An arginine projects from one helix of a Lipomycetaceae COX assembly mitochondrial protein, beside a methionine-rich surface bordered by charged side chains. This site was the target for a series of nanobody variants. All structures and binding outcomes described here were predicted by computation, and none was measured in an experiment.

Target sequence: MREVDRRPVPLWMLSPKDEGEINNRHGKFAREKCKDILTAFTECNRGRLLSTGWACRKQKDDMMECMLHYMQPEFREQIANEFLEEKKQLVLKARQENAELQKRAQGI

Starting nanobody: QVQLQESGGGLVQPGGSLRLSCAASGFTFSEYDMSWVRQAPGEGREWVSGIGDGGGKAYYARSVKGRFTIARDNVKNTLYLLMDSLKSDDTAVYYCARVRPGSVHGGFFDHWGQGTQVTVSS

Predicted complex (target, then binder):
């Protein structure tokens, strides 16, 4: 059973750890959206014995264009909002569980 | 130890220009894609511009395309952002960021500078 923080976390407050997690989720989101292009770049590099700076340049540019499209702020905002809602639900659930444990300790 | 150090920020009037610099050390600068990211007060981080490794292709967010120019000097290990036609909306801390090599885990950027303040006010 995880210890429950008694103070509510304000919706606008994100810790540095929270920002790190949002960044990780944002990266994962972009990679999933760009998975076919990422695969094409990987396949281009794997099929070459000697990689040059220009050998897979088109595939690299396509990959960068796709990944950077999903770096536009509306996508990060979407990810951040989903994270905040998830965090809020976990805090509420933990408070509910702590309240039940305290009731059980007192019922004897 | 990867280090990124921004400079060149300041106070300018709307319509003005600034050139930001980012000195890079502790890694082979020419082998990494690089970006500028900004953060206005009370807002999340916003990607501004990127440039591919080598003398690579430049990329711009819609909000800055046509006004900002990203460049790199791989001999001096320095990333630049030339900002023209500045607006009050451009007021932010500007960060130099290194793009994470590969794409298999983590966020898109793996290292950040400390930032340089750009303030556009009348």
């Amino acid at each position: 059973m995880r210890e429950v923080d008694r103070r509510p976390v304000p919706l606008w407050m994100l810790s540095p750890k929270d920002e790190g997690e949002i960044n990780n989720r944002h990266g994962k989101f972009a990679r999933e959206k760009c998975k076919d292009i990422l695969t094409a770049f990987t396949e281009c590099n794997r099929g070459r014995l000697l990689s040059t700076g220009w050998a897979c340049r088109k595939q690299k540019d396509d990959m960068m264009e796709c990944m950077l499209h999903y770096m536009q702020p509306e996508f990060r905002e979407q990810i951040a909002n989903e994270f905040l809602e998830e965090k809020k639900q976990l805090v509420l659930k933990a408070r509910q569980e702590n309240a039940e444990l305290q009731k059980r300790a007192q019922g004897i | 130890q990867v280090q990124l150090q921004e400079s060149g920020g300041g106070l300018v009037q709307p319509g003005g220009s600034l050139r930001l610099s980012c000195a890079a050390s502790g890694f082979t600068f020419s082998e990494y894609d690089m970006s500028w990211v900004r953060q206005a007060p009370g807002e999340g981080r916003e990607w501004v511009s990127g440039i591919g490794d080598g003398g690579g292709k430049a990329y711009y967010a819609r909000s800055v395309k046509g006004r900002f120019t990203i460049a790199r000097d791989n001999v001096k290990n320095t990333l630049y952002l030339l900002m023209d036609s500045l607006k009050s909306d451009d007021t932010a801390v500007y960060y130099c960021a290194r793009v994470r090599p590969g794409s298999v885990h983590g966020g898109f950027f793996d290292h950040w500078g400390q930032g340089t303040q750009v303030t556009v006010s009348s």

Residues are numbered sequentially along each chain, not by an antibody scheme. In the starting model, the target's Arg31 hydrogen-bonded to the binder's CDR3 backbone at Ser103 and Gly106, and its Asn24 did so at Gly107. The binder's Trp47, Tyr59 and Phe108 together covered the target's Met64, Met67, Leu68 and Met71, while its Asp33 and Asp53 paired with basic residues nearby. Each trial altered the best design so far, called the template.

In the first trial, D33R was predicted to impair binding severely. The binder's Asp33, in CDR1, had formed a salt bridge with the target's Lys60 and rested against Met64. The variant could not be placed reliably, plausibly because a long, positive side chain now faced the lysine.

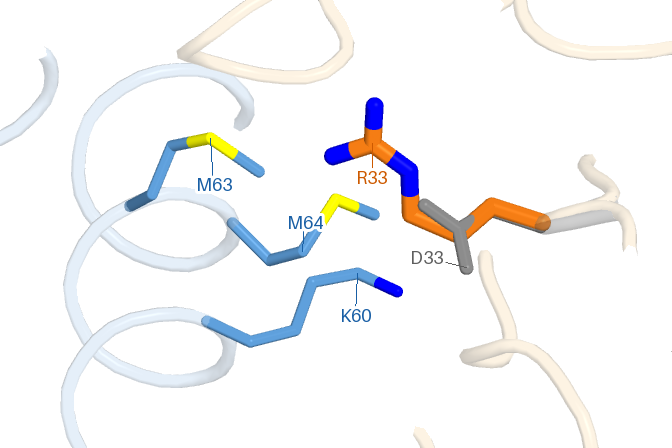
D33R is laid onto the template's pose near target Lys60, Met63 and Met64, with the old side chain gray, the new one orange and target residues blue. These views use one predicted model apiece and draw its polar contacts as dashes; the discussion ignores those that don't recur across predictions.

With V104P/G106S/F109I, all in CDR3, computed binding went down sharply. Val104 had grazed the target's Arg31, Gly106 had bonded to it, and Phe109 had made no lasting contact. No dependable pose emerged. Proline and serine may have restricted the loop's shape, although their effects were not separated.

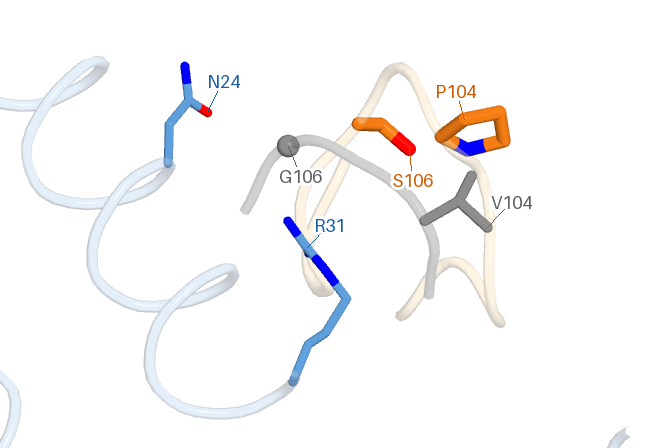
G106S and V104P are overlaid on the template's pose beside target Asn24 and Arg31.

The D53Q/G107T variant was far less likely to bind, by the model, and its position was uncertain. Neutral glutamine could not reproduce the salt bridges from CDR2's Asp53 to the target's Arg57 and Lys60. Threonine also added a branched side chain where the binder's backbone had met the target's Asn24. Either change could have contributed.

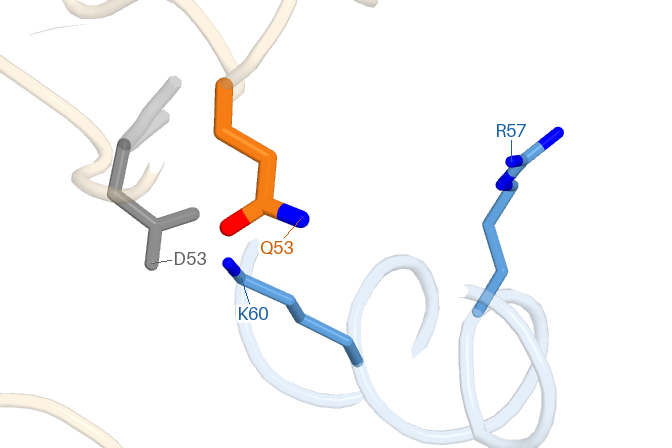
D53Q is shown with target Arg57 and Lys60.

G107S/F108I/F109M was expected to reduce affinity greatly. The binder's Phe108 had lain against the target's Met67, Leu68 and Met71, flanked by the hydrogen-bonding Gly107 and the unengaged Phe109. Isoleucine is hydrophobic but lacks a broad aromatic face, which may have mattered, though the variant gave no trustworthy complex to inspect.

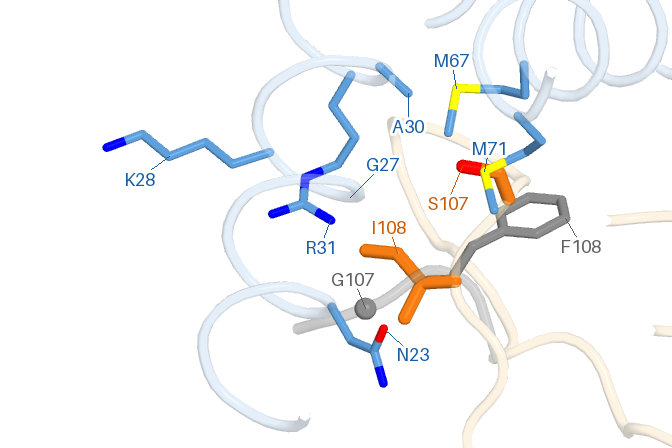
G107S and F108I are laid onto the template's pose near target Gly27, Arg31, Met67 and Met71.

The next variant, S103Y/V104I/F108S, was predicted to bind worse. It enlarged the CDR3 residues beside the target's Arg31 and exchanged the ring of Phe108 for a small polar group. Its placement was unresolved, but serine would be a poor cover for methionine and leucine.

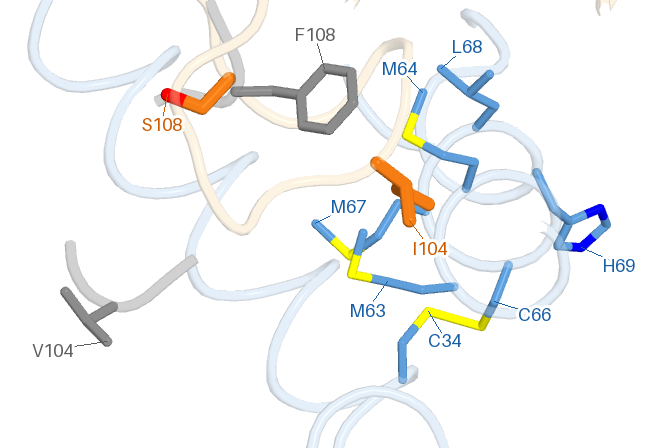
V104I and F108S are superimposed on the template's pose with target Met64, Met67 and Leu68.

Computed binding also fell with G106E/G107N/F108S. Besides removing the same ring, this trial put side chains on the binder glycines whose backbones had met the target's Arg31 and Asn24. The model settled on no clear arrangement, leaving lost packing and altered loop geometry as possible causes.

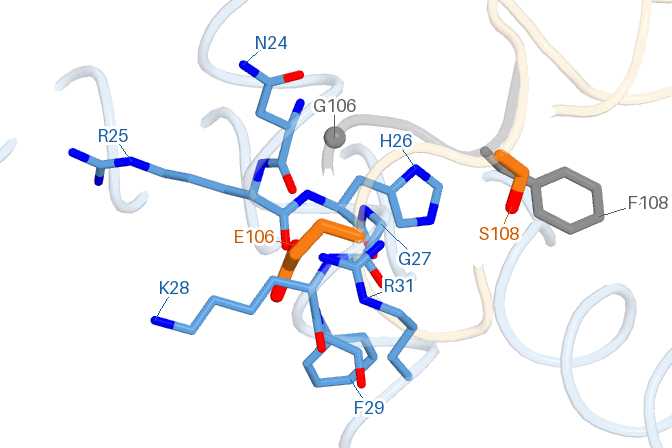
F108S and G106E are set on the template's pose beside target Asn24, Gly27, Lys28 and Arg31.

Y59R/S103Y/F108Y was predicted to bind much worse, with no reliable orientation. Tyr59 in CDR2 had hydrogen-bonded to the backbone of the target's Asp61 and leaned on Met64, Glu65 and Leu68. Arginine brought charge to that partly nonpolar surface, while the new tyrosines added bulk near Arg31 and a hydroxyl near the methionines. Their individual costs remained unknown.

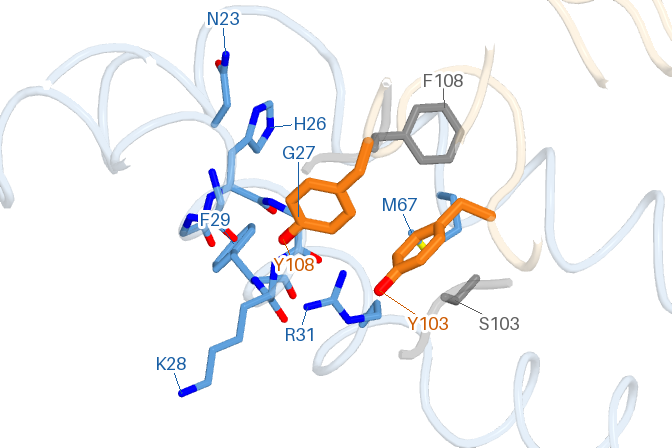
F108Y and S103Y are overlaid on the template's pose near target His26, Arg31 and Met67.

On its own, F108W made the nanobody far less likely to bind, by the model. No convincing pose replaced the one in which Phe108 had met the target's Met67, Leu68 and Met71. Since tryptophan is also aromatic, the result suggested a constraint on ring size or shape.

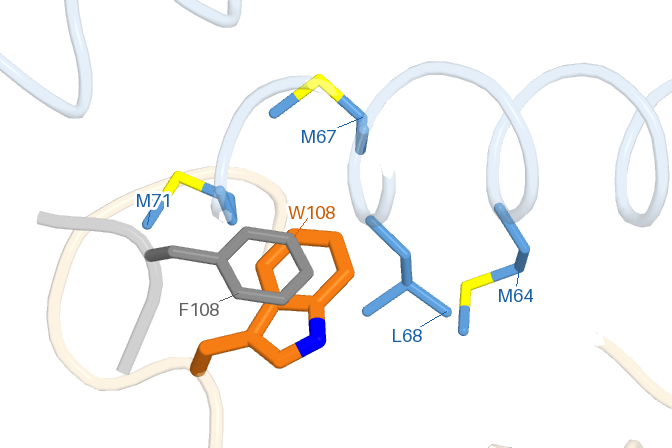
F108W is shown with target Met64, Met67, Leu68 and Met71.

The CDR3 replacement V99F was predicted to improve binding. Valine had made no persistent contact, whereas phenylalanine reached the target's Met64 and Leu68, probably filling space over the hydrophobic surface. The binder's Phe108 exchanged Leu68 for His26, its Pro101 met Met63, and its Arg62 gained a backbone hydrogen bond to Gln72. This variant became the template.

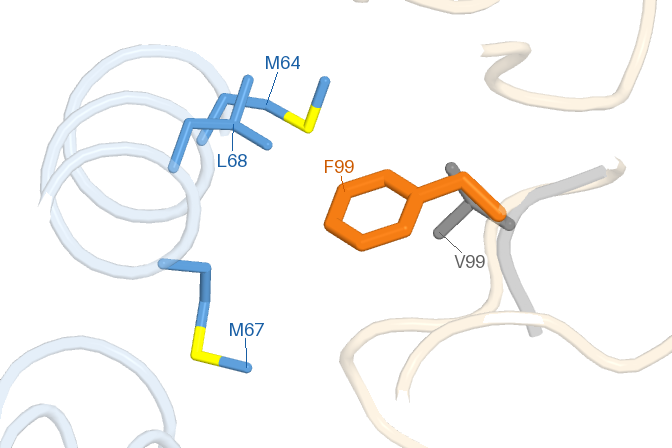
V99F is shown beside target Met64, Met67 and Leu68.

F99V/S103T sent computed binding down steeply. Restoring valine removed the packing on the target's Met64 and Leu68, and the binder's Pro101 left Met63. Thr103 only brushed the target's Leu38 and Thr42, while the backbone bond to Arg31 passed to binder Val104. The loss agreed with a need for reach at position 99, though threonine may have added to it.

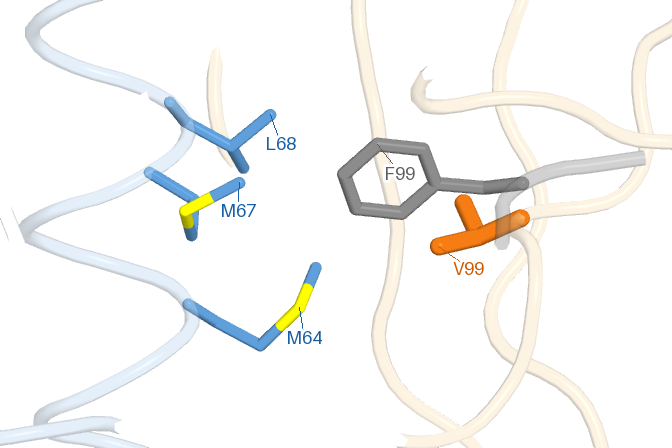
F99V is shown beside target Met64, Met67 and Leu68.

For I51E/P101A/G106P, the expected affinity was much lower and the pose undetermined. The binder's Ile51 had lightly touched the target's Met64, and its Pro101 had rested on Met63 and Met67. The replacements introduced charge, trimmed a nonpolar contact and stiffened the backbone facing Arg31, any of which might have been costly.

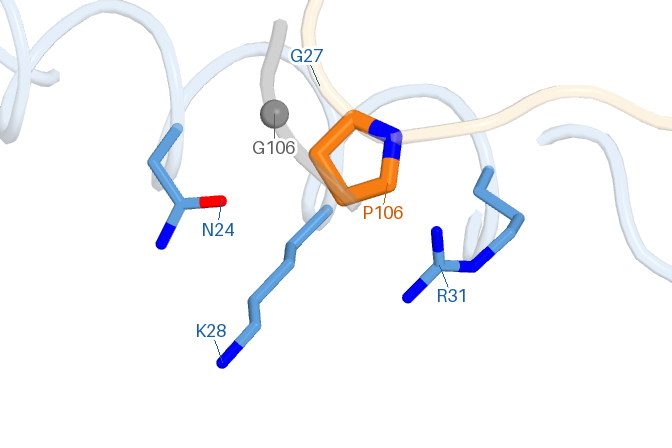
G106P appears with target Asn24, Gly27, Lys28 and Arg31.

K57Y/G102W/G106Y was likewise predicted to impair binding greatly. It removed the charge that had paired CDR2's Lys57 with the target's Glu65 and placed large rings on CDR3 glycines near Arg31. Crowding was a reasonable inference, but without a credible complex it could not be assigned to either ring.

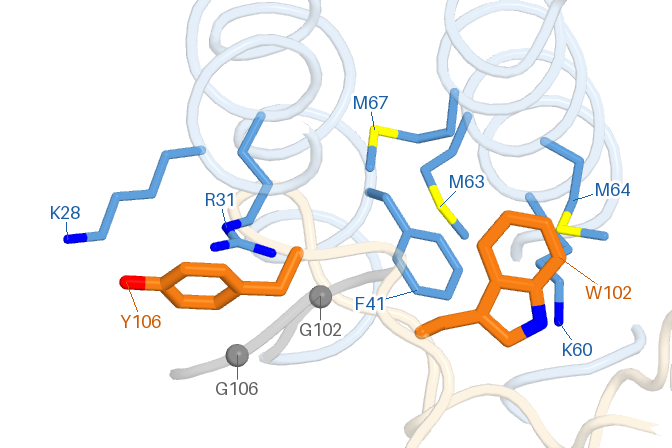
G102W and G106Y are laid onto the template's pose near target Lys28, Arg31, Phe41 and Met63.

D33G/G102F was expected to enhance affinity, and it became the template. Where Gly102 had skimmed the target's Arg31, phenylalanine reached Leu38 and Phe41. Gly33 gave up the salt bridge to Lys60, but the binder's Glu31 backbone and Asp53 made new contacts with that lysine. Binder Trp47 also gained Gln72, while Tyr59 lost Met64 and Phe99 lost Leu68. The added hydrophobic packing may have helped, although neither replacement was tested alone. The Asp33 salt bridge was evidently dispensable here.

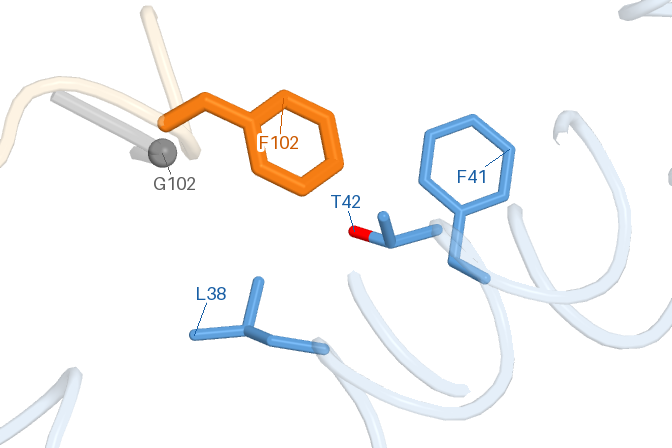
G102F is shown with target Leu38, Phe41 and Thr42.

With S35Y/P101V, the model made binding far less likely and offered no secure placement. Ser35 in CDR1 had just reached the target's Leu68 and Met71, so tyrosine may have lacked room. Pro101 had contacted Met63 and bonded through its backbone to Arg31, an arrangement that valine might not have supported.

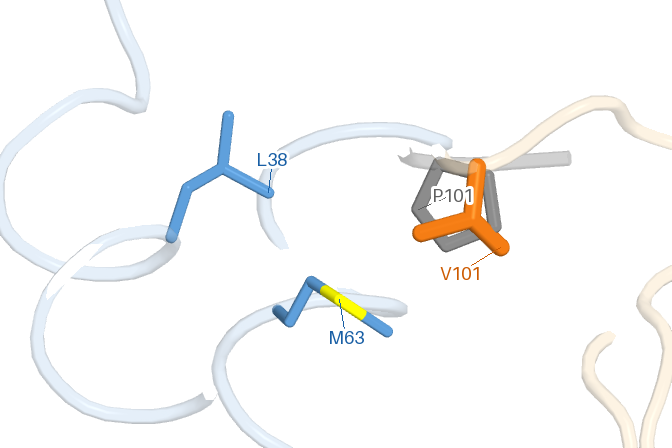
P101V is shown near target Leu38 and Met63.

Computed binding went up with Y59D/F99L/S103E, and all three replacements entered the template. Asp59 kept tyrosine's contact with the target's Leu68 but not Glu65. Leu99 held Met64 and Met71 while releasing Met63 and Met67, and Glu103 had no stable partner where serine had grazed Arg31. Elsewhere, the binder's Asp53 regained its salt bridge to Arg57, and its Lys57 settled against Asp61 and Glu65. Backbone bonds were lost from binder Glu31 to Lys60, and from Arg100 and Pro101 to Arg31. These mixed changes did not clearly explain the gain.

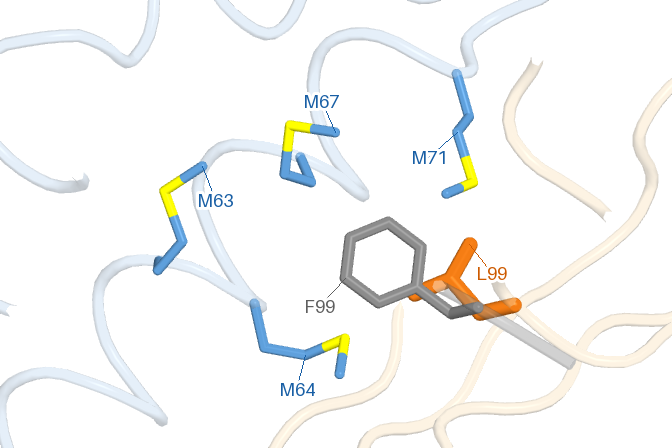
F99L is shown among target Met63, Met64, Met67 and Met71.

The K57W/G107T variant was predicted to bind worse. Tryptophan still lay against the target's Asp61 and Glu65 but could not form lysine's salt bridge to Glu65. Thr107 touched the target's Asn23 and Asn24 without keeping the backbone hydrogen bond, and binder Leu99 lost Met64. Simple packing seemed a poor substitute for the polar interactions.

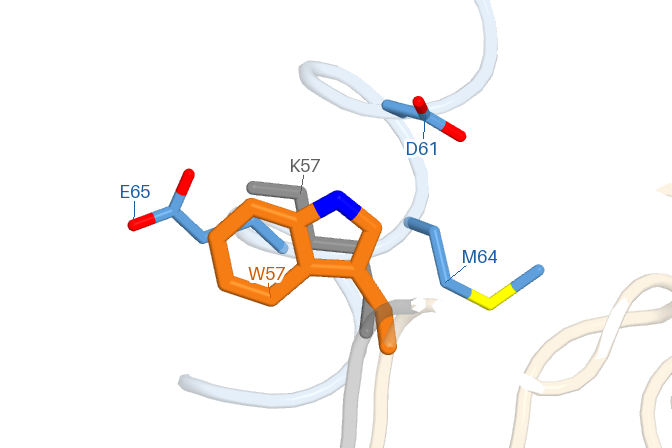
K57W appears beside target Asp61, Met64 and Glu65.

E31R/I51V left computed binding about the same, so the template was kept. The new CDR1 arginine turned a glancing contact with the target's Lys60 into a backbone hydrogen bond, and Val51, like isoleucine, scarcely met Leu68. The binder's Lys57 lost its hold on Glu65, perhaps offsetting any benefit.

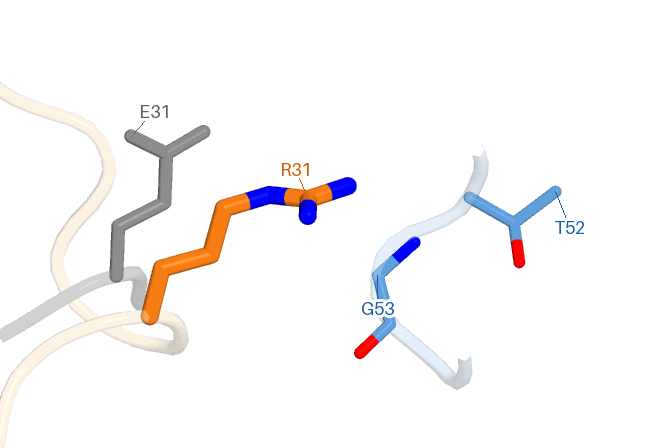
E31R is shown with target Thr52 and Gly53.

In CDR2, G50W was expected to reduce affinity. Glycine had hardly reached the target's Leu68, whereas tryptophan pressed against both Met64 and Leu68, and binder Lys57 gained a salt bridge to Asp61. However, the binder's Asp53 lost its bridges to Arg57 and Lys60, along with its unfavorable approach to Asp61. The ring may have displaced the loop at a cost greater than the packing repaid.

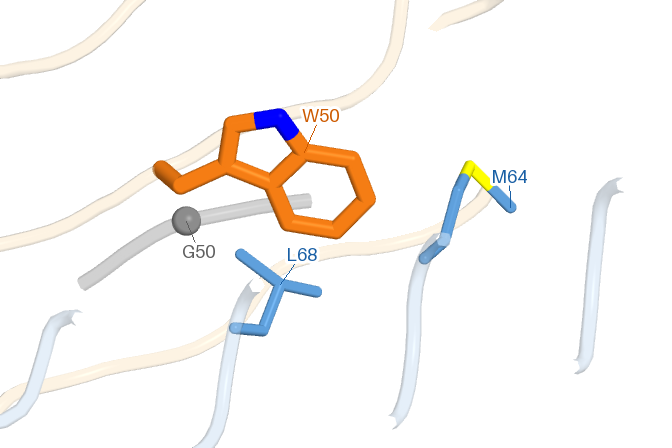
G50W is shown with target Met64 and Leu68.

D59S made no appreciable difference to predicted binding and was not carried forward. Serine contacted the target's Leu68 as aspartate had, and the binder's Glu31 recovered its backbone bond to Lys60. A negative charge at position 59 therefore appeared unnecessary.

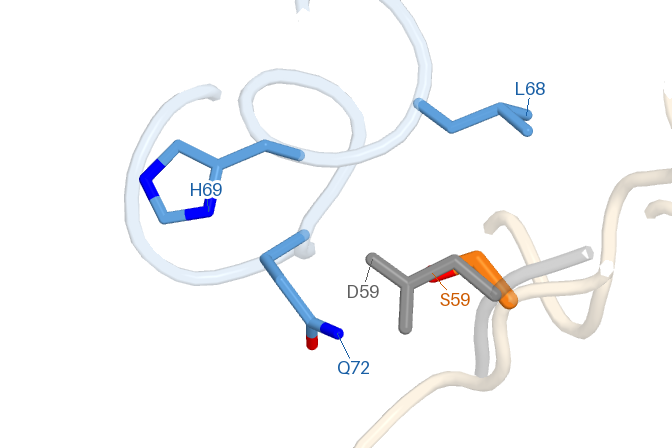
D59S appears with target Leu68, His69 and Gln72.

The best design overall carried D33G/Y59D/V99L/G102F/S103E and was predicted to bind far better than the starting nanobody, with a confidently modelled interface.

Final nanobody: QVQLQESGGGLVQPGGSLRLSCAASGFTFSEYGMSWVRQAPGEGREWVSGIGDGGGKADYARSVKGRFTIARDNVKNTLYLLMDSLKSDDTAVYYCARLRPFEVHGGFFDHWGQGTQVTVSS

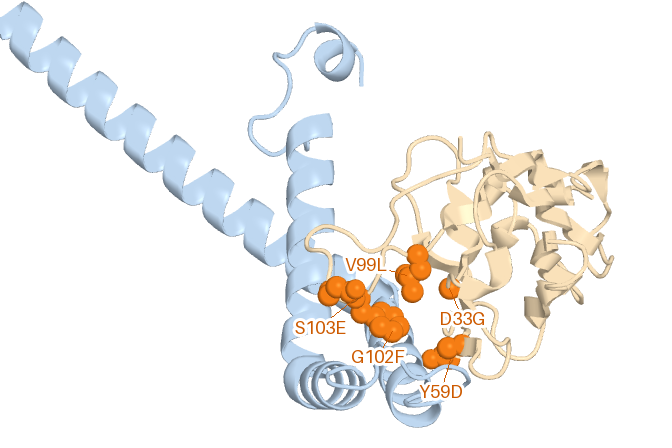
The final complex is shown with the target pale blue, the binder pale orange and the side chains that differ from the start as orange spheres.

The predictions favored a binder that covered the target's methionines with well-fitted hydrophobic side chains: leucine or phenylalanine at 99, and phenylalanine at 102 and 108. In the final model, Phe102 lay on Met63, Met64 and Met67, having left Leu38 and Phe41, while Phe108 spanned His26, Gly27, Ala30, Met67 and Met71. The binder's framework, including Trp47, extended the interface over the target's Met71, Gln72 and Pro73.

Around this core, the predictions favored aspartate at 53 facing the target's Arg57 and Lys60, and lysine at 57 facing Glu65. The target's Arg31 and Asn24 were held by the CDR3 backbone, with glycine retained at 106 and 107. Small residues sufficed at binder positions 33 and 59. The clearest things to avoid were arginine at 33, the short valine at 99, and tryptophan at 50 or 108. Every variant that replaced Gly106 or Gly107 was also predicted to bind worse, although each carried other replacements as well.